Study questions: a computed binder for a single-stranded DNA-binding protein

The target is a single-stranded DNA-binding protein from Flavobacteriales, or possibly one domain of it. Proteins of this family coat and protect exposed single strands of DNA while the cell copies and repairs its genome. The binder is a minibinder of 93 residues, built from helices joined by loops. Every structure and binding effect described here, however plausible, comes from computation and not from measurement.

Target sequence: MDIIGNIYSREAAEQKTETFRVQKFMLDASYFDNYTQTNRENFLKMQVKNAGIEKLAAIPDGSRVKVFFSIDGGFYDKGDGTKGHAQNLSAFNFEVIKLAENKPATPAAPAPQETDF

Starting design: SRLRDEVERFVRERGGPADGDRLARVLAEENDARDALRAIDRLYGAFEDLPTSQMDFYMGLAADARERGQPDEVVLRPLRAYLARFIAALRRQ

Here is the predicted structure of the unmutated complex.
Amino acid sequence: MDIIGNIYSREAAEQKTETFRVQKFMLDASYFDNYTQTNRENFLKMQVKNAGIEKLAAIPDGSRVKVFFSIDGGFYDKGDGTKGHAQNLSAFNFEVIKLAENKPATPAAPAPQETDF
Amino acid sequence: SRLRDEVERFVRERGGPADGDRLARVLAEENDARDALRAIDRLYGAFEDLPTSQMDFYMGLAADARERGQPDEVVLRPLRAYLARFIAALRRQ
């Protein structure tokens, strides 16, 4: 699966096991719906693993990208007899459409930005 | 299927049944979550690849449960369920 959006923010990488690192990031996949003529917000929490962390590190916040990803989901036991549910959007590759000008996509101050609506 | 693709990759990268047998022994014998995760991590490898894997998802669930302080059985249960399916599929090849 793939989706186009702007890198909105990223979290610090976490070491999950000895060989497994994960980094969460937010993709602003908001779009204009030509059928309804309205803008639709769509912010997706995604993650990269291992070598994908280095791929994401080359892409500044605010950059416009096509993200290639898969979806994983499952139940787990919480230890109190109840179940939790987990769901991940796991990015494994990026195509850069346009690099940002080294400004975060979420600054407190107004700045020129690419392709917000 | 994604399971079949992961099994085929494992065979290609690890070279066959001896590694599958080691995974089966970990599944049957390791009840300490830290030791089991370490052994599986070592045998499966780095999750190194940019195609996503179900092993990565289940390893992540186990790591999160251990970080929450869950009992070892609870930590390992989803991962063991996946590995049992993985090993069964591996043995069919």

The site lies mostly on the target's strands, with a few loop residues at its edges. One part holds Lys16, Thr17, Glu18, Thr19 and Phe20, with Lys49 and Asn50 nearby. Another holds Ser70, Asp72, Gly73, Gly74, Tyr76 and Asp77, along with Ala86 and Asn88. The surface therefore mixes positive lysines, negative acids, small polar residues, glycines and an aromatic ring. In each question below, the edits are made to the working design, which is the best one so far.

Q: Two edits are made together in the starting design: leucine 50 to isoleucine, in a loop, and methionine 59 to tryptophan, in helix 4. Leu50 only grazes the target's Phe92, and Met59 only grazes its Thr17. What happens to predicted binding?

A: Predicted affinity falls sharply, and the starting design remains the working design. The model no longer finds a docked arrangement it trusts, so there are no new contacts to read. Tryptophan is much bulkier than methionine and may not fit here, but the two edits came together and the blame can't be assigned.

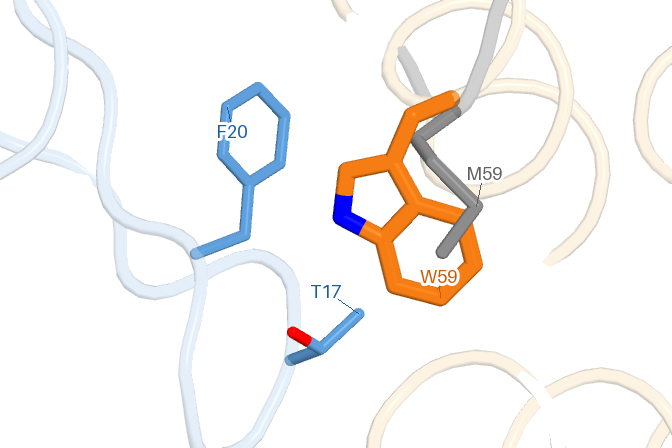
Methionine 59 to tryptophan, with the old side chain in gray, the new one in orange and the target's Thr17 and Phe20 in blue. These views use one predicted model apiece and draw its polar contacts as dashes; the text follows the consensus of the predictions, so the two can differ.

Q: The next edit is glutamate 48 to methionine, in a loop of the binder. Glu48 has only a marginal contact with the target's Ala51. Does a greasy side chain change the outcome?

A: Predicted affinity stays about the same, so the working design is unchanged. Met48 now rests against the target's Thr19, and the whole binder shifts. Tyr44 gains packing on Thr19 and Phe20 and a hydrogen bond to Asn50, while Arg2 loses its salt bridge with Asp72 and Thr52 loses its contacts with Ser70 and Ser90. The likely reading is that gains and losses roughly cancel.

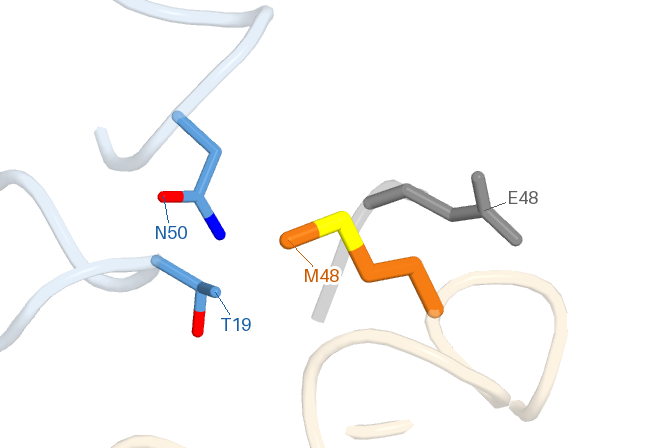
Glutamate 48 to methionine, shown with the target's Thr19 and Asn50.

Q: Tyrosine 82 to phenylalanine removes a single hydroxyl group in helix 5. Tyr82 has no steady contact with the target. Can such an edit matter?

A: Predicted affinity rises, and this becomes the working design. Phe82 doesn't touch the target either, but the binder shifts just as it does with Met48: Tyr44 gains its contacts with Thr19, Phe20 and Asn50, and those of Arg2 and Thr52 are lost. Since the same shift brought no gain before, the contacts don't explain this improvement.

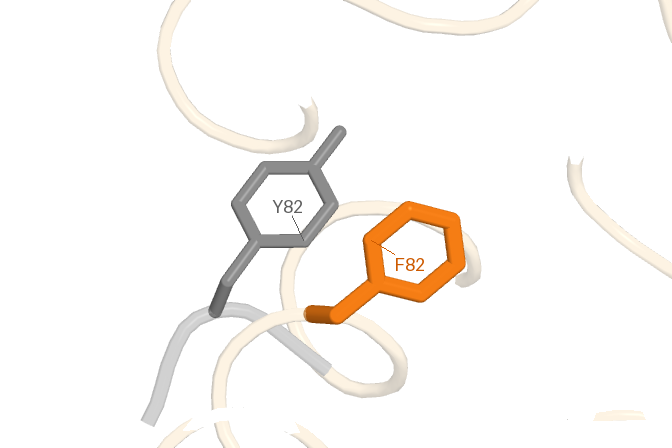
Tyrosine 82 to phenylalanine, with the old binder laid onto the new pose and no target residue close enough to be drawn.

Q: Alanine 63, in helix 4, packs against the target's Lys16. The edit is alanine 63 to isoleucine. What does the larger side chain do?

A: A drop in predicted affinity follows, and the working design stays as it was. Ile63 touches more of the target, reaching Thr17 and Phe20 as well as Lys16, but the neighboring Asp64 loses its salt bridge with Lys16. The added greasy contact probably doesn't make up for the lost charge pair.

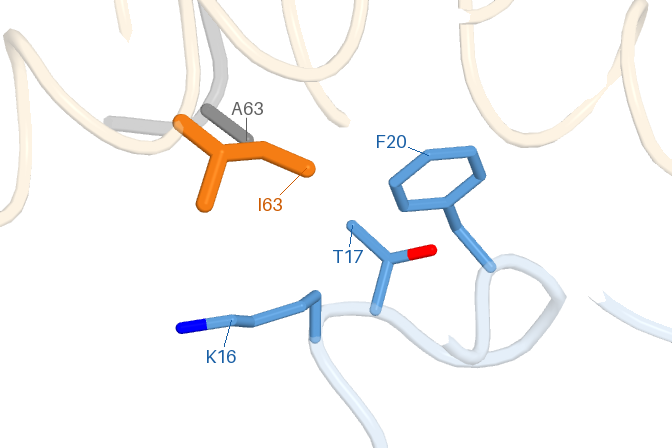
Alanine 63 to isoleucine, shown with the target's Lys16, Thr17 and Phe20.

Q: In the working design, the side chain of Gln70, in a loop, hydrogen-bonds to the backbone of the target's Gly79. The edit is glutamine 70 to methionine. Is that bond missed?

A: Predicted affinity decreases, and the edit isn't kept. Met70 packs on Lys78 instead. Elsewhere, Glu67 comes close to the target's Glu14, which has the same charge, and Asp56 loses its packing on Phe20. Methionine's side chain can't replace glutamine's hydrogen bond, which may be part of the cost.

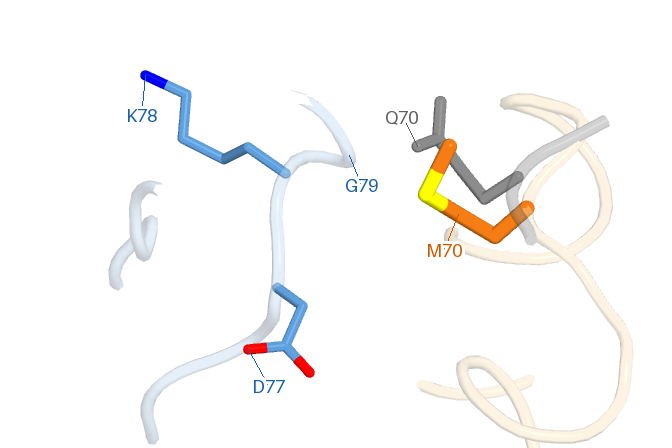
Glutamine 70 to methionine, shown with the target's Asp77, Lys78 and Gly79.

Q: Two edits arrive together: phenylalanine 57 to methionine, in helix 4, and proline 71 to aspartate, in a loop. Phe57 packs on Asp72, Gly73, Gly74, Ala86 and Asn88 of the target, while Pro71 has only slight contact with Gly79. How does the pair fare?

A: There is a large fall in predicted affinity, and the working design stands. The modelled complex loses its reliable pose, leaving no new contacts to compare. Either edit could be responsible, so this result alone doesn't show that position 57 needs an aromatic ring.

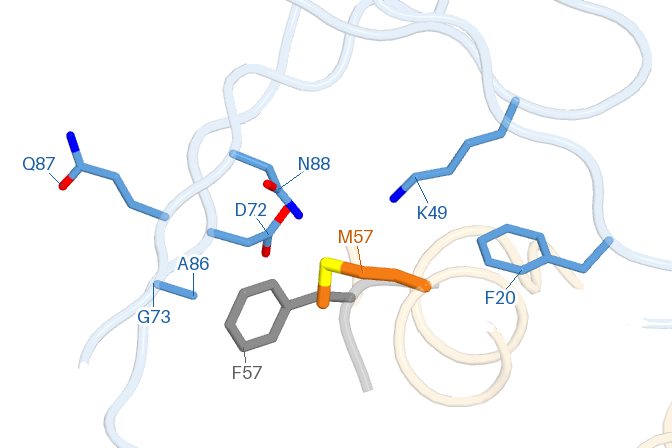
Phenylalanine 57 to methionine, laid onto the earlier design's pose, with the target's Phe20, Lys49, Asp72, Gly73, Ala86, Gln87 and Asn88.

Q: Asp56, in helix 4, packs on the target's Phe20 and Lys49, but in the working design it forms no salt bridge. The edit is aspartate 56 to glutamate, which keeps the charge and lengthens the side chain. What changes?

A: Predicted affinity increases, and the new version becomes the working design. Glu56 keeps the packing on Phe20 and Lys49 and adds a salt bridge with Lys49. The longer acid probably reaches the lysine better.

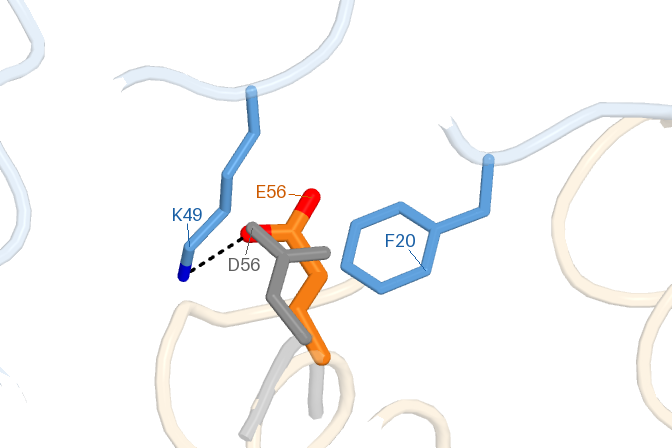
Aspartate 56 to glutamate, shown with the target's Phe20 and Lys49.

Q: The same position is edited again, glutamate 56 to tyrosine. Glu56 packs on the target's Phe20 and Lys49 and pairs its charge with Lys49. Could an aromatic ring serve instead?

A: Predicted affinity falls by a large margin, so Glu56 stays in the working design. No dependable pose remains from which to read Tyr56's contacts. Tyrosine is normally neutral, so it can't replace the charge pair with Lys49, a likely part of the loss.

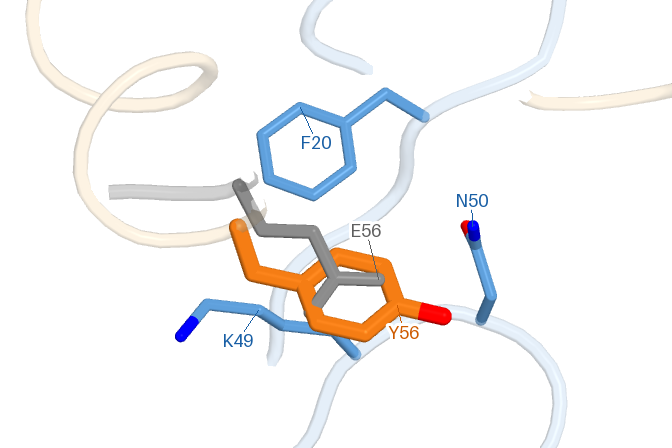
Glutamate 56 to tyrosine, shown with the target's Phe20, Lys49 and Asn50.

Q: Arginine 91 to glutamate reverses a charge in helix 5. Arg91 makes no steady contact with the target. Does the edit go unnoticed?

A: It does not: predicted affinity drops steeply, and the working design keeps Arg91. The docked arrangement can no longer be trusted. Because Arg91 wasn't touching the target, the contacts give no explanation; the reversed charge may disturb the binder itself, but that is a guess.

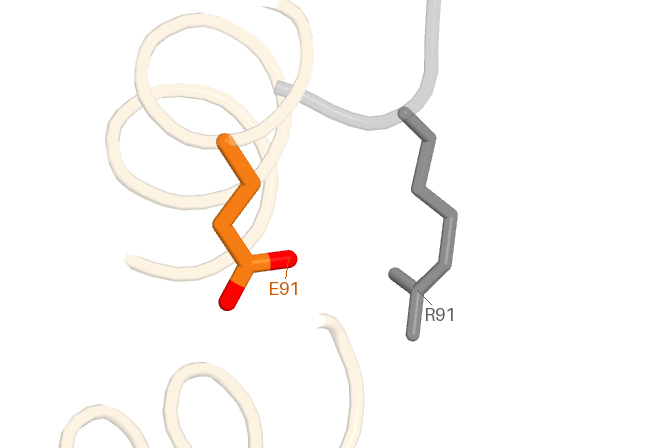
Arginine 91 to glutamate, laid onto the earlier design's pose, with no target residue close enough to be drawn.

Q: Asp64, in helix 4, forms a salt bridge with the target's Lys16. The edit is aspartate 64 to glutamate, again the same charge on a longer side chain. Does it behave as it did at position 56?

A: No. Here predicted affinity falls a long way, and the edit is dropped. Glu64 keeps only a faint contact with Lys16, and the salt bridge is gone. The shorter acid seems to suit this spot, so matching charge is not enough without a suitable length.

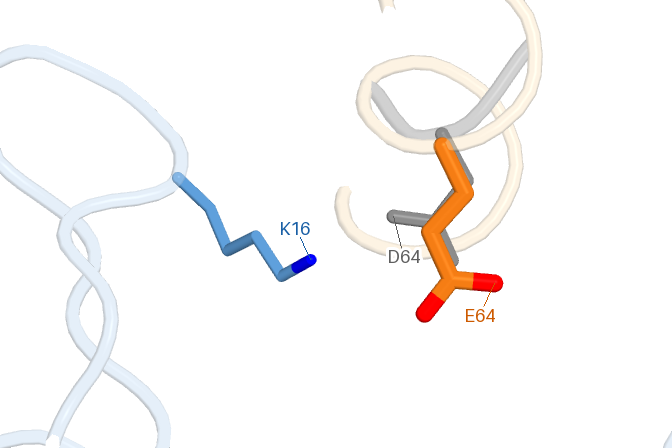
Aspartate 64 to glutamate, shown with the target's Lys16.

Q: Arg77, in helix 5, packs on the target's Asp77 and forms a salt bridge with it. The edit is arginine 77 to histidine. Is histidine an adequate stand-in?

A: Predicted affinity decreases greatly, and Arg77 remains in the working design. The model offers no pose firm enough to show what His77 touches. Histidine is shorter than arginine and often uncharged, so it is probably a weaker partner for an acid.

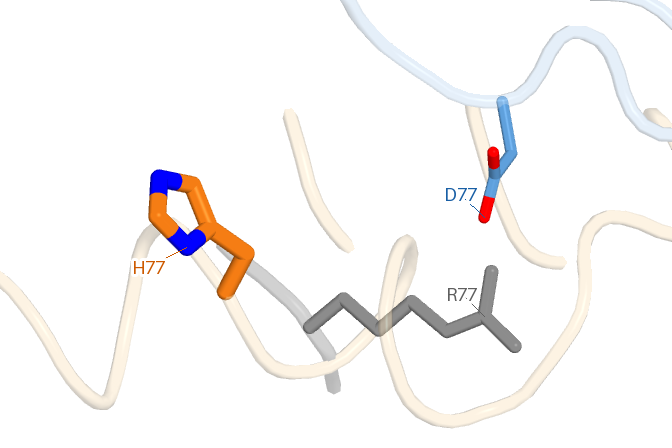
Arginine 77 to histidine, laid onto the earlier design's pose, with the target's Asp77.

Q: Tyr44, in helix 3, packs on the target's Thr19 and Phe20 and hydrogen-bonds to Asn50. The edit is tyrosine 44 to asparagine. What is left of these contacts?

A: Predicted affinity falls, though less drastically than in the previous design, and the working design doesn't change. Asn44 hydrogen-bonds to Thr19, but the packing on Phe20 and the bond to Asn50 disappear. Asparagine is smaller and has no aromatic ring, which likely explains the lost packing.

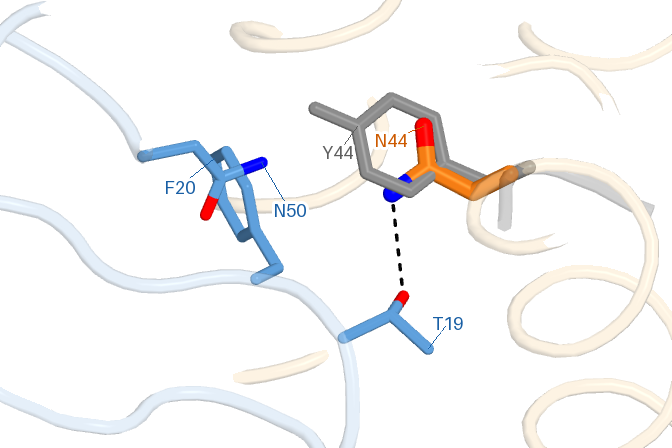
Tyrosine 44 to asparagine, shown with the target's Thr19, Phe20 and Asn50.

Q: Two edits are joined: phenylalanine 57 to leucine, in helix 4, and glutamate 73 to arginine, in helix 5. Phe57 packs on the target's Asp72, Gly73, Gly74, Ala86 and Asn88; Glu73 has no steady contact. What does the pair do?

A: Predicted affinity rises, and both edits enter the working design. Leu57 packs on Asp72, Gly73 and Asn88, a smaller set than before, and Arg73 makes only slight contact with Gly79. Meanwhile Gln54 gains packing on Asp72, a hydrogen bond from its own backbone to Asp72, and one from its side chain to the backbone of Gly73. These new contacts may account for the gain, but neither edit can be credited alone.

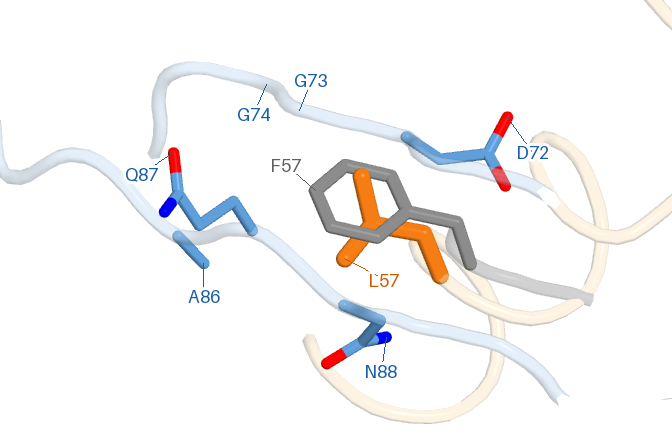
Phenylalanine 57 to leucine, shown with the target's Asp72, Gly73, Gly74, Ala86, Gln87 and Asn88.

Q: Gln54, in helix 4, now packs on the target's Asp72, bonds to it through its own backbone, and uses its side chain to bond to the backbone of Gly73. The edit is glutamine 54 to alanine. How much rests on that side chain?

A: A great deal, by this prediction: predicted affinity falls heavily, and Gln54 is retained. No convincing pose survives. Alanine has no polar side chain to bond with Gly73, which is a likely contributor.

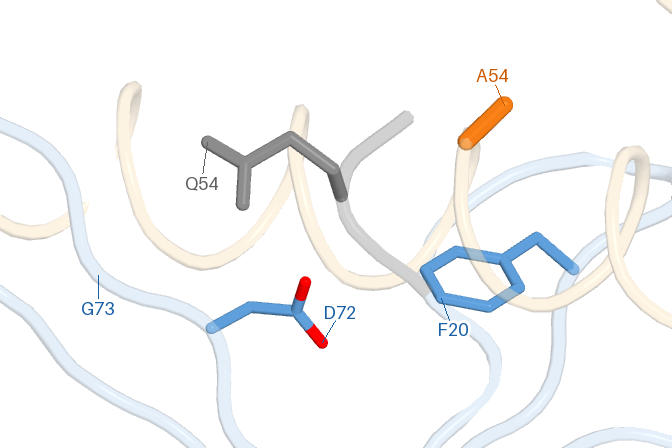
Glutamine 54 to alanine, laid onto the earlier design's pose, with the target's Phe20, Asp72 and Gly73.

Q: Position 54 is edited once more, this time glutamine 54 to phenylalanine. The contacts at stake are the same ones with Asp72 and Gly73. Does size make up for lost polarity?

A: Again predicted affinity decreases by a wide margin, and the working design is kept. The placement of the binder becomes uncertain, so Phe54's contacts can't be read. Phenylalanine is large but, like alanine, has no side-chain group to replace glutamine's hydrogen bond.

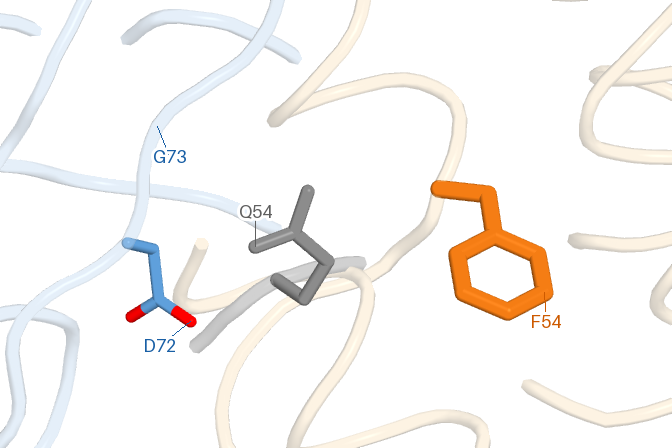
Glutamine 54 to phenylalanine, laid onto the earlier design's pose, with the target's Asp72 and Gly73.

Q: Two edits come together: aspartate 41 to methionine, in helix 3, and serine 53 to aspartate, in helix 4. Asp41 packs on and hydrogen-bonds to the target's Thr17 and Thr19, and its side chain also bonds to the backbone of Glu18 and Thr19, despite the like charge of Glu18 nearby. Ser53 hydrogen-bonds to Ser70 and Asp72. What follows?

A: Predicted affinity falls far, and neither edit is adopted. The model can't place the binder with confidence. Methionine's side chain can't keep Asp41's hydrogen bonds, and Asp53 would bring a negative charge near Asp72; either could do the harm, and the design doesn't separate them.

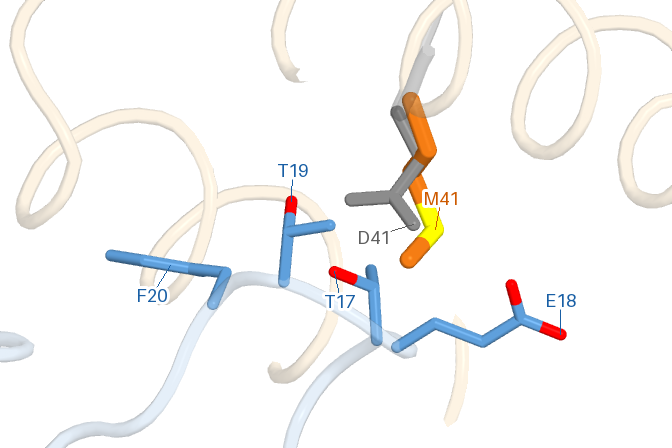
Aspartate 41 to methionine, laid onto the earlier design's pose, with the target's Thr17, Glu18, Thr19 and Phe20.

The best design overall is therefore the working design that carries Phe82, Glu56, Leu57 and Arg73. Its predicted affinity is far higher than that of the starting design, and its modelled interface is confident.

Final design: SRLRDEVERFVRERGGPADGDRLARVLAEENDARDALRAIDRLYGAFEDLPTSQMELYMGLAADARERGQPDRVVLRPLRAFLARFIAALRRQ

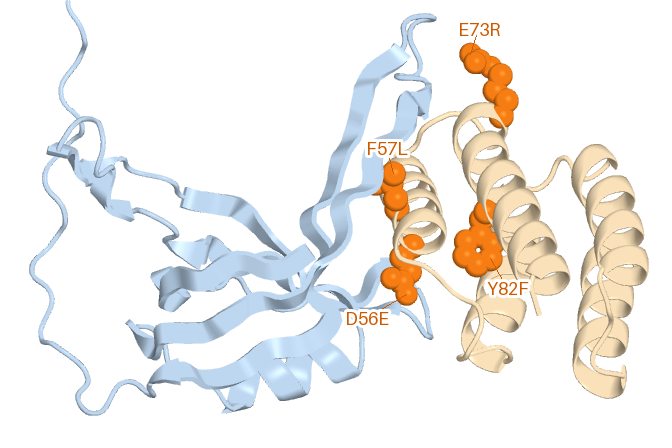
The whole final complex, with the target in pale blue, the binder in pale orange, and the side chains that differ from the start as orange spheres.

What does this target want from a binder? The predictions favor acids of fitted length facing its lysines: glutamate at 56 for Lys49, and aspartate at 64 for Lys16. They favor arginine at 77 to pair with Asp77, and tyrosine at 44 to pack on Thr19 and Phe20 while bonding to Asn50. At 54 they favor glutamine, whose side chain bonds to the backbone of Gly73; neither a small nor a large nonpolar residue replaces it. A small alanine at 63 appears to leave room for the neighboring salt bridge.

Other lessons are less certain. Leucine at 57 does well alongside arginine at 73, while Asp41, Ser53 and Met59 were edited only in pairs, so their separate worth is unproven. The predictions advise against trading a charge pair or hydrogen bond for greasy bulk, and against assuming that residues away from the target, such as Arg91 and position 82, are free to change.